Designing a minibinder for the serine-protein kinase RsbW

The target was the serine-protein kinase RsbW from an unclassified Syntrophorhabdus, possibly a single domain of the full protein. Its site was a mostly helical surface, edged by loops, that mixed hydrophobic and charged side chains.

Target sequence: MAENIHTLLSMELPAVLESLPAFSARITGCAKEAGFGERKLGAMELAVEEAIVNIVKYSSSSPDSVITATCGTDGSGAFYITIIDSGPPFDPLERDTPDTRAGIDDRPVGGLGIFFIKEMTDGVTYNREAGKNILTIKMKKQ

Starting binder, 64 residues: MTDEELEEMMELVEELIEALEREMEDPGISRLEYEVNSRDIRNAYKWLRMLEEELEERRRRRRQ

Backbone model:
Amino acid sequence: MAENIHTLLSMELPAVLESLPAFSARITGCAKEAGFGERKLGAMELAVEEAIVNIVKYSSSSPDSVITATCGTDGSGAFYITIIDSGPPFDPLERDTPDTRAGIDDRPVGGLGIFFIKEMTDGVTYNREAGKNILTIKMKKQ
Amino acid sequence: MTDEELEEMMELVEELIEALEREMEDPGISRLEYEVNSRDIRNAYKWLRMLEEELEERRRRRRQ
């Protein structure tokens, strides 16, 4: 059952760190125009950065690697950000707590922010469909 | 999340920043990994500021 989301932005850029400023600026710009305040914009910016950095770090270095991001609102005014990549299956929500006991273990660099995404947003979900990782971030308007 | 959980999280983030700084001093680090670690540290400091502001706001409200 599809949610009734009105799409405001859809963009696709190479899966490289150089794409990050464009993703961040366009997505937070859409959220700002939708009436979200500075705290929620800050949380969205960090969530987007963490999601993109994880994909860049864990995807292959193929020139064909791209990241697709969409954002939009539903009937309640909640904001949705969907970030899609075609890399190997990687559910970032399973690595959600930093652990410094017995060292850092094999924790991937950059997993810290997923824990904060869960705490600072109104929902995050992961789905694997048709060879794609799909991460969805939700922010309620208040 | 409780105030105590927020404070514990801030301590964990600080310890993680130190570990990331040590990794960046490894002479074998790639340019990509160096840039990723550098961004992770900057973002960790942003998370610390957001957590500090949340905790201060909670304390302020309780004193009123």
């Amino acid at each position: 059952m599809a949610e009734n989301i009105h799409t405001l932005l859809s963009m696709e850029l190479p899966a490289v760190l150089e794409s990050l400023p464009a993703f961040s600026a366009r997505i937070t710009g859409c959220a700002k125009e939708a009436g979200f305040g500075e705290r929620k914009l800050g949380a969205m910016e960090l969530a987007v950065e963490e999601a993109i950095v994880n994909i860049v770090k864990y995807s292959s270095s193929s020139p064909d690697s791209v990241i697709t991001a969409t954002c939009g609102t539903d009937g309640s005014g909640a904001f949705y950000i969907t970030i899609i990549d075609s890399g190997p299956p990687f559910d970032p929500l399973e690595r959600d707590t930093p652990d410094t006991r017995a060292g850092i273990d094999d924790r991937p660099v950059g997993g810290l922010g997923i824990f904060f995404i869960k705490e600072m947003t109104d929902g995050v979900t992961y789905n694997r469909e048709a060879g794609k990782n799909i991460l969805t971030i939700k922010m309620k308007k208040q | 999340m409780t105030d105590e959980e927020l404070e514990e999280m801030m301590e964990l983030v600080e310890e993680l920043i130190e570990a990331l700084e040590r990794e960046m001093e490894d002479p074998g680090i790639s340019r990509l990994e160096y840039e990723v670690n550098s961004r992770d540290i900057r973002n960790a400091y942003k998370w610390l500021r957001m957590l500090e502001e949340e905790l201060e706001e909670r304390r302020r409200r309780r004193r009123q």

All structures and binding effects described here came from computation, and none was measured.

In the starting model, the binder's first helix lay against target I104, R107, V109, L112, F115 and F116. Its second helix ran from target L17 and L20, past V53, E50 and L46, to F116 and M120. Each mutant was made from the incumbent, the best design up to that point, and compared with it. Edits always refer to the binder.

1. L16V left predicted binding about the same. Binder L16, in the first helix, had rested against target R107 and L112. The shorter valine kept only L112, which binder L12 now touched too, perhaps making up for the lost reach. The edit was not kept.

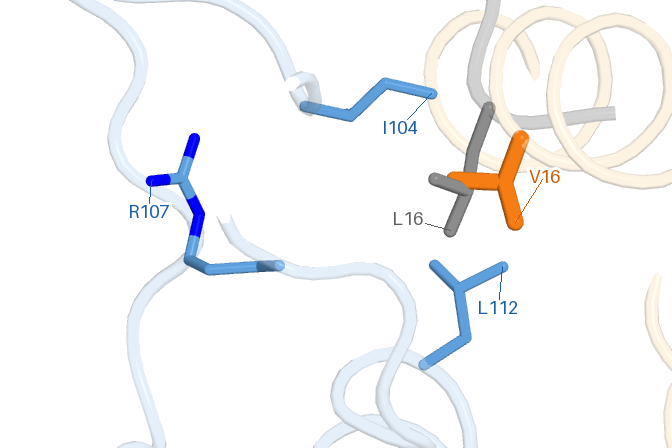
L16V is shown near target I104, R107 and L112, with the old side chain gray, the new one orange and the target's residues blue. Dashes in these pictures mark polar contacts in a single prediction; the discussion ignores those that don't recur across predictions.

2. E35A/W47M was predicted to bind about as well as the incumbent and was set aside. In the second helix, binder E35 had only grazed target L17, whereas W47 had covered target L46, G113, F116 and M120. Methionine offers less flat hydrophobic surface than tryptophan, but the mutant could not be placed reliably, so its contacts offered no explanation.

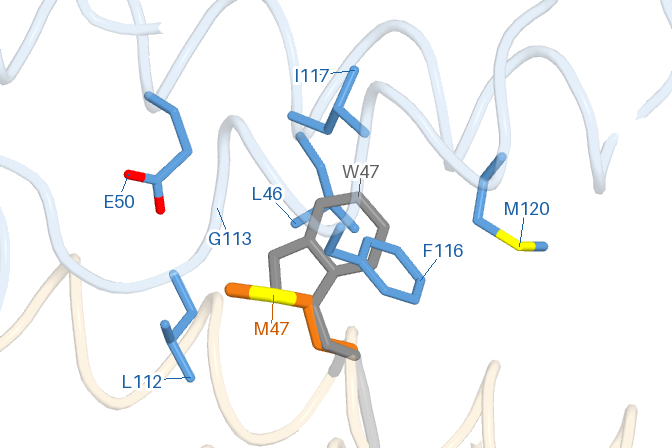
W47M is shown with target L46, E50, F116 and M120.

3. E33I/L51E/E57V also made no appreciable difference to predicted binding. Binder E33 had brushed target K57, L51 had leaned on target F116, and binder E57 had lacked a regular partner. Glutamate is ordinarily a poor replacement for leucine beside an aromatic ring, but the modelled arrangement was too uncertain to test that expectation. The starting design remained the incumbent.

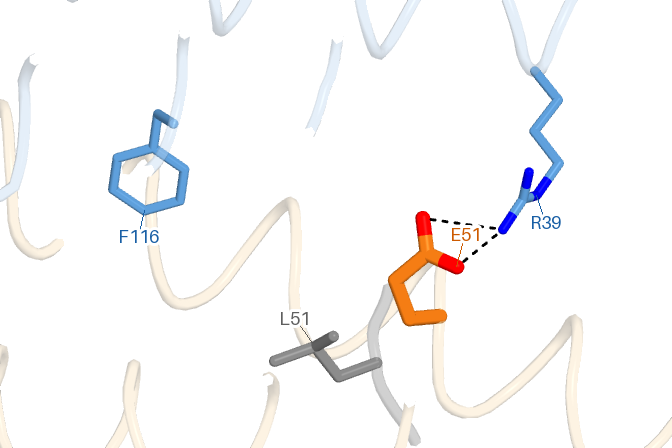
L51E is shown with target R39 and F116.

4. With E23L/E33D, predicted binding was essentially unchanged. Binder E23 had touched target V109, and leucine, although more hydrophobic, made no lasting contact in its place. Aspartate at 33 stayed at the fringe of target K57, as glutamate had. Neither edit was retained.

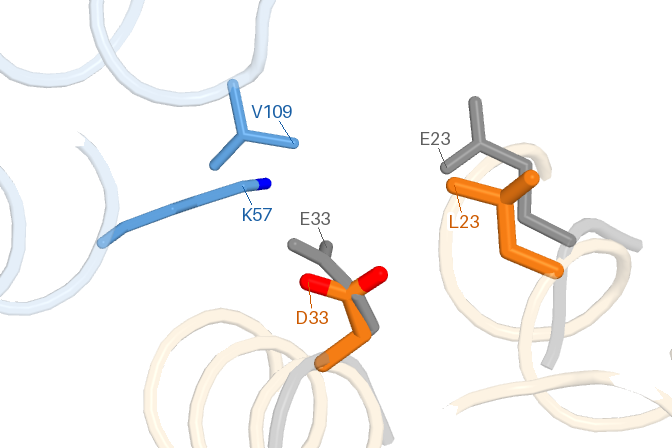
E23L and E33D are shown with target K57 and V109.

5. D40E was predicted to improve binding and became the incumbent. Binder D40, in the second helix, had sat near the negatively charged target E50, and E40 still did, so the contacts did not explain the gain. Glutamate favors helices more than aspartate does, and its extra methylene gives the charge more freedom to move. Either property might have helped.

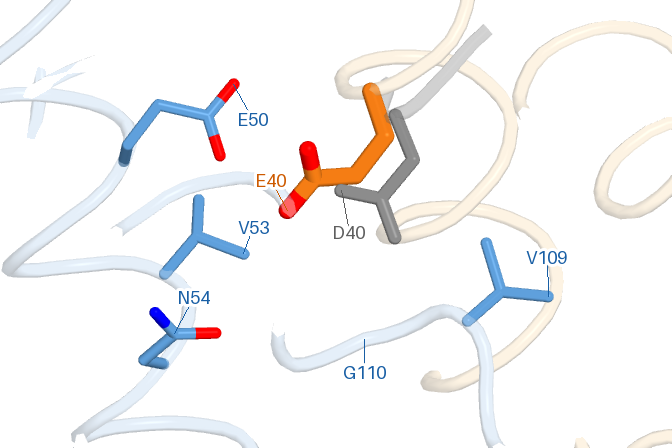
D40E is shown with target E50, V53 and N54.

6. L32F/R39Q/M50L was predicted to bind far more tightly, and all three edits were carried forward. Binder F32 met target V56, where leucine had met L17. Binder Q39 kept the arginine's contact with target L20 and added V53, while L50 traded target A43 for G42 and kept M120. Elsewhere, binder K46 formed salt bridges with target E45 and E49, N43 touched target E50, and E40 escaped that residue's negative charge, although V36 left target V53. The second helix appeared to have settled into a better fit, for which no single edit could be credited.

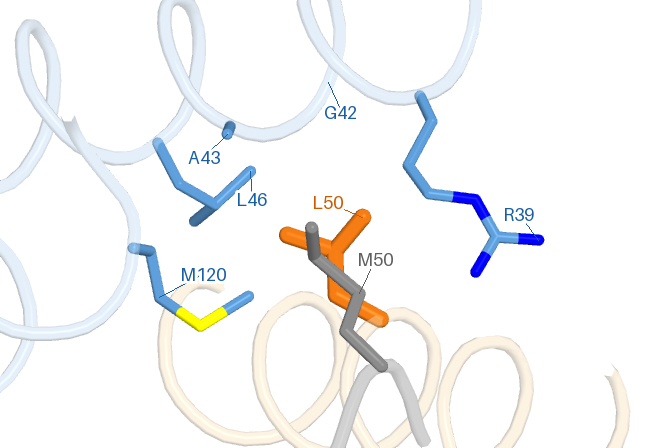
M50L is shown with target G42, A43, L46 and M120.

7. L20E/L51Y was a poorer predicted binder and was dropped. Binder position 20 had no regular partner before or after. Binder L51 had skimmed target M120, and the bulkier tyrosine only skimmed F116 and M120. The cost may have been indirect, since binder M9 lost target E119 and K46 lost its salt bridge to target E45.

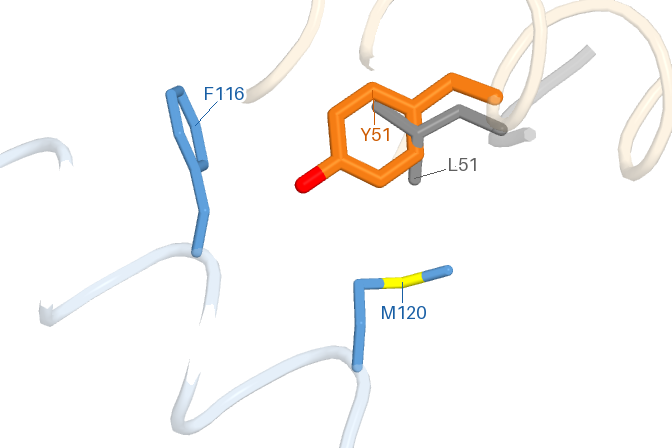
L51Y is shown with target F116 and M120.

8. N43M/W47R was predicted to bind much like the incumbent, which stayed in place. Binder M43 extended the asparagine's contacts with target L46 and E50 to E49 and V53, while binder Q39 lost V53. Binder R47 kept target L46 and F116, gave up M120, and replaced the tryptophan's hydrogen bond to E50 with a salt bridge. The first helix gained contacts with target V109, L112 and F115 but left E119. Gains and losses may have cancelled.

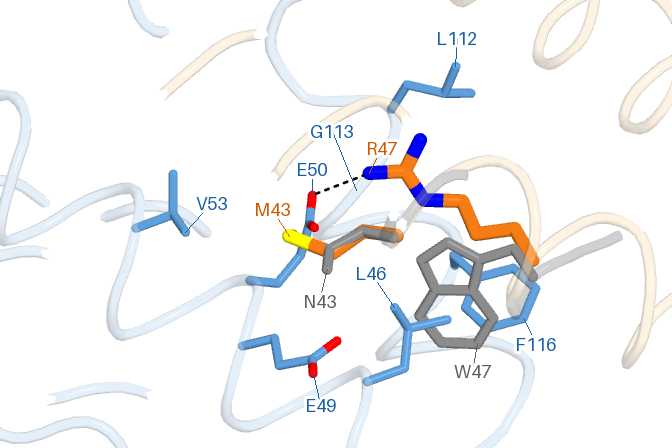
W47R and N43M are shown with target L46, E49, E50, V53 and F116.

9. E35A/V36A was predicted to impair binding severely and was rejected. Binder position 35 still grazed target L17, and position 36 still touched target K57, but the salt bridge from binder K46 to target E45 disappeared. Alanine covers less surface than valine, which might have loosened the helix. Even so, the contact changes were small for so large a loss, and neither edit was tested alone.

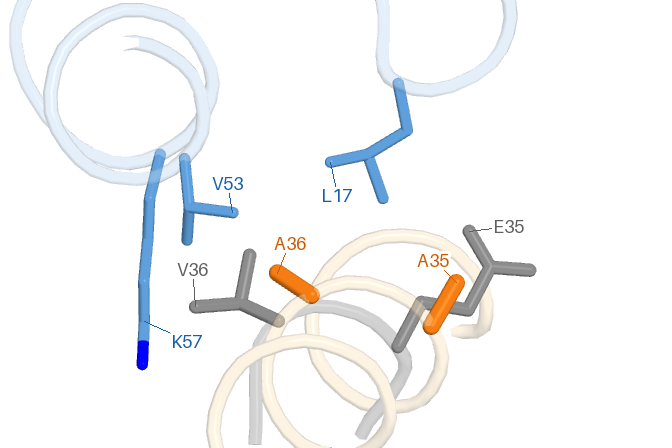
V36A and E35A are shown with target L17, V53 and K57.

10. M9L/A19I had little effect on predicted binding and was not adopted. Binder L9 touched target F115 instead of F116 and E119, and I19 reached target I104, which alanine had not. Binder L50 gained target F116, while V13 lost it and W47 lost target M120. Hydrophobic contact seemed to have been redistributed without net benefit.

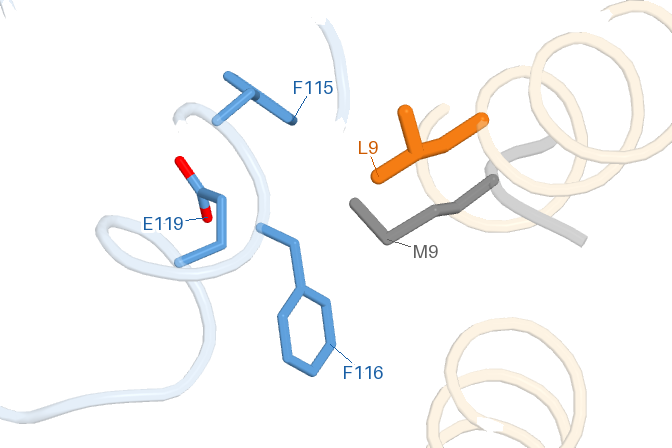
M9L is shown with target F115, F116 and E119.

11. Q39V/W47F/L50H was predicted to bind more weakly, so the incumbent stood. Binder V39 preserved the contacts with target L20 and V53. Binder F47 spread onto target F115 and E119 but lost E50, whose hydrogen bond phenylalanine cannot supply. The more polar H50 kept target M120 without G42, and binder M9 and V13 left target F116. These losses apparently outweighed the additions, including a salt bridge from binder R42 to target E49.

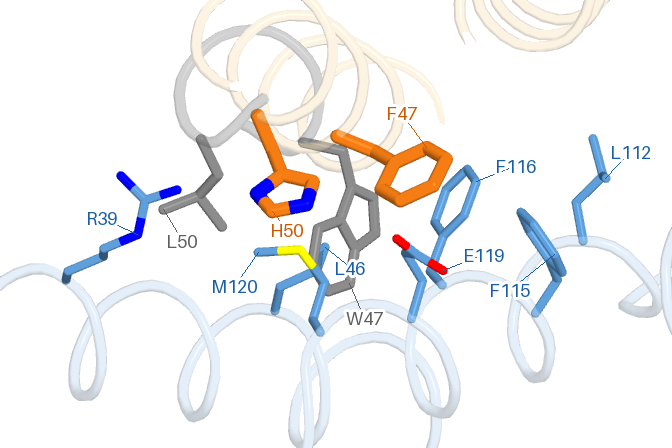
W47F and L50H are shown with target L46, F115, F116, E119 and M120.

12. W47R/E57D was a better predicted binder and took over as the incumbent. As in mutant 8, binder R47 gave up target M120 and formed a salt bridge with E50 while lying against L46 and F116. Arginine plausibly suited this spot because its hydrocarbon stem could meet nonpolar neighbors while its tip met the acid. Binder D57 formed a salt bridge with target R39, which glutamate had hardly reached, and binder L51 gained target F116. Both charge pairs may have contributed.

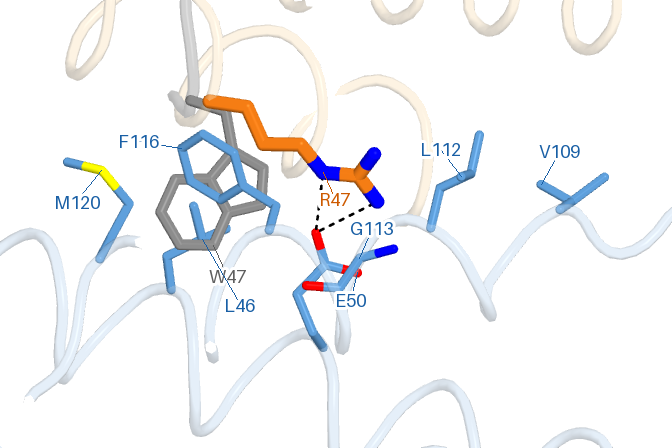
W47R is shown with target L46, E50, F116 and M120.

13. A19M/E40S was predicted to bind far worse and was discarded. In the incumbent, binder E40 lay against target V53 and formed a salt bridge with K57. Serine, short and uncharged, lost the bridge and scarcely reached V53. Position 19 switched from target R107 to I104, and binder E23 lost its salt bridge to R107. Losing a charge pair on each helix was a plausible cause, though the edits' shares were unknown.

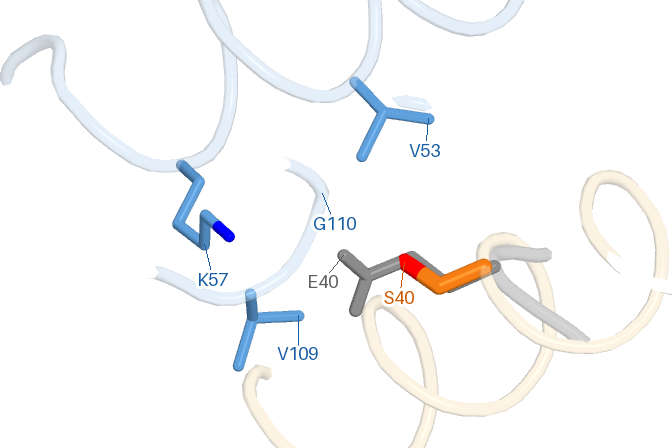
E40S is shown with target V53 and K57.

14. L16I/L20F/N43M was predicted to impair binding and went no further. Previously without regular partners, binder position 16 now touched target I104 and L112, and position 20 touched V109. Binder M43 again spread to target E49 and V53 as Q39 lost V53. Binder E23 lost its bridge to target R107, and E40 came near target E50 again. The added hydrophobic contact apparently failed to offset poorer charge pairing.

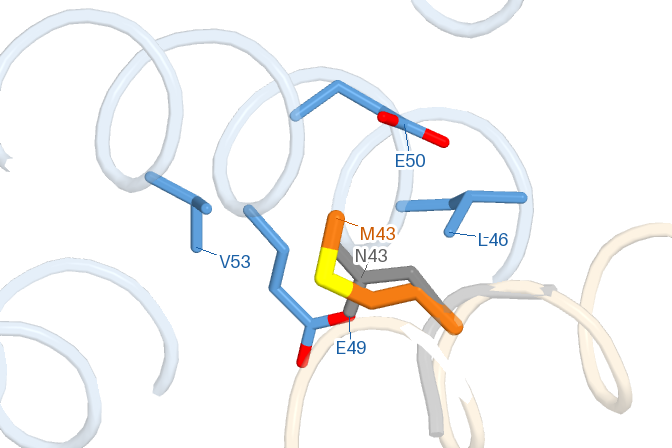
N43M is shown with target L46, E49, E50 and V53.

15. For L50V/E53D, the prediction was weaker binding, and neither edit was kept. Binder V50 retained target F116 and added M120, while the shorter D53 lost a marginal contact with target R39. These local changes explained little. Valine's lower helix preference might have mattered, as might the loss of the distant salt bridge between binder E23 and target R107.

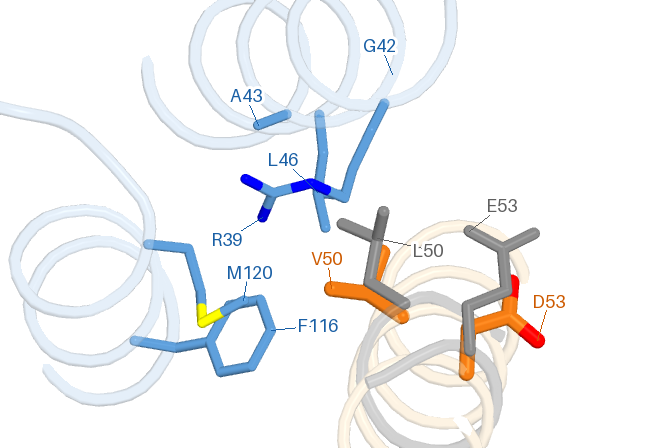
L50V and E53D are shown with target R39, F116 and M120.

16. Q39N/R47H was a much poorer predicted binder and was rejected. Binder Q39 had fitted against target L17, L20 and V53, and R47 had joined L46 and F116 while pairing with E50. Both replacements were shorter, and histidine is usually uncharged. The mutant's position on the target was unreliable, however, so the loss could not be traced to particular contacts.

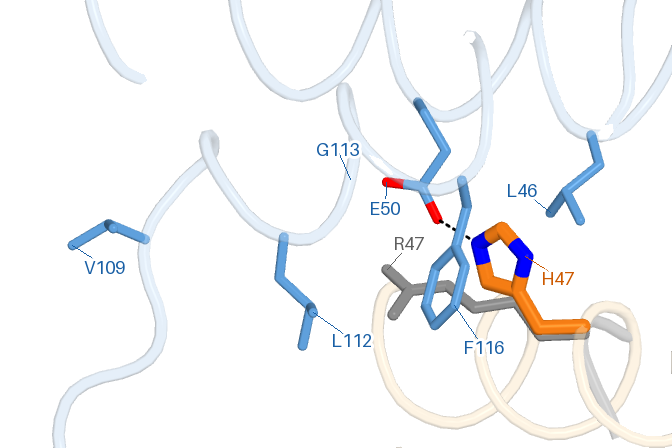
R47H is shown with target L46, E50 and F116.

17. R47H/E52R was predicted to bind better and became the incumbent. Binder H47 kept target L46 and F116 without the salt bridge to E50, and position 52 had no regular partner with either charge. Binder L16 gained target R107, while M9 and L51 left target F116. These contacts did not explain the gain, though E52R may have acted through overall charge or helix stability. Since mutant 16 shared R47H, the comparison cast suspicion on Q39N, without excluding a rescue by E52R.

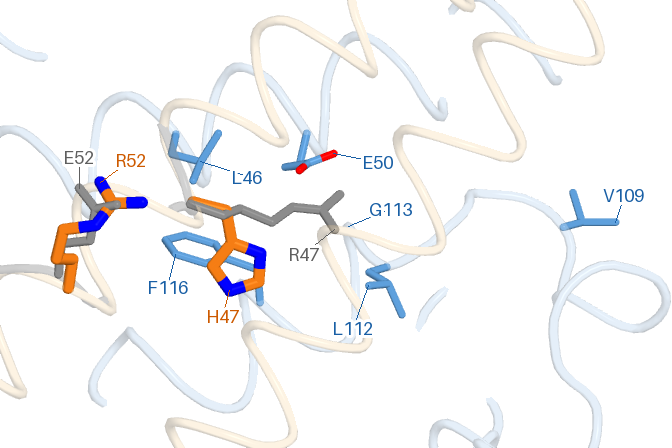
R47H and E52R are shown with target L46, E50 and F116.

18. M9F/N43M was predicted to bind more weakly, leaving the incumbent unchanged. Binder F9 added target P98 and L112 to the methionine's contact with F115, and H47 gained a hydrogen bond to target E50. Binder M43 once more reached target E49 and V53 while Q39 lost V53. That exchange occurred in every mutant carrying N43M, suggesting competition for the same space, although methionine was never tested alone.

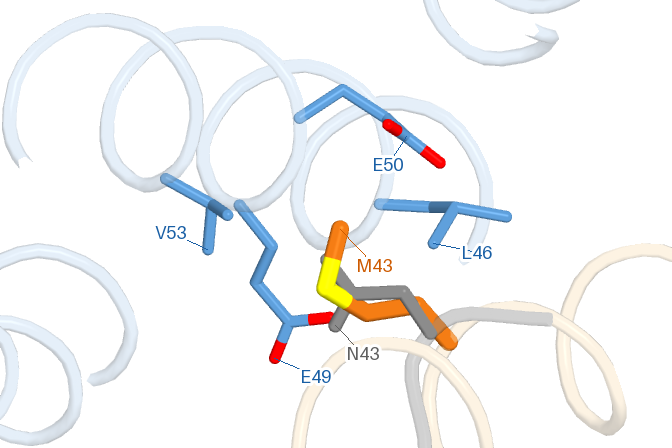
N43M is shown with target L46, E49, E50 and V53.

The best design overall was mutant 17, which differed from the start by L32F/R39Q/D40E/W47H/M50L/E52R/E57D. It was predicted to bind far more tightly than the starting design, and its interface was modelled with confidence.

Final sequence: MTDEELEEMMELVEELIEALEREMEDPGISRFEYEVNSQEIRNAYKHLRLLREELEDRRRRRRQ

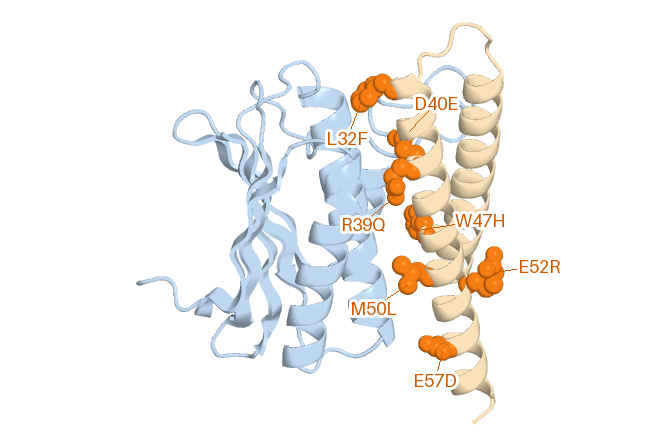
The final complex is shown with the target pale blue, the binder pale orange and the side chains that differ from the start as orange spheres.

The predictions favored an interface carried mainly by the second helix. Binder F32 covered target V56, V36 lay along target K57, and Q39 fitted against target L17, L20 and V53, with a compact N43 beside it. Binder H47 and L50 met target L46 and F116. Position 47 accommodated tryptophan, arginine or histidine in successive incumbents, all able to combine nonpolar contact with hydrogen bonding. On the first helix, hydrophobic M9, L12 and L16 covered target F115, P98 and L112.

Around these contacts, the predictions favored complementary charges: binder E40 for target K57, binder K46 for target E45 and E49, binder E23 for target R107, and binder E54 and D57 for target R39. Glutamate over aspartate at 40 was the only gain isolated by a single edit. With the caution that they came in combinations, the changes to avoid were alanines at 35 and 36, asparagine at 39, serine at 40, methionine at 43, and histidine or valine at 50. Extra hydrophobic contact on the first helix brought no predicted gain in the combinations tried, and several of the weaker predicted binders had lost a salt bridge.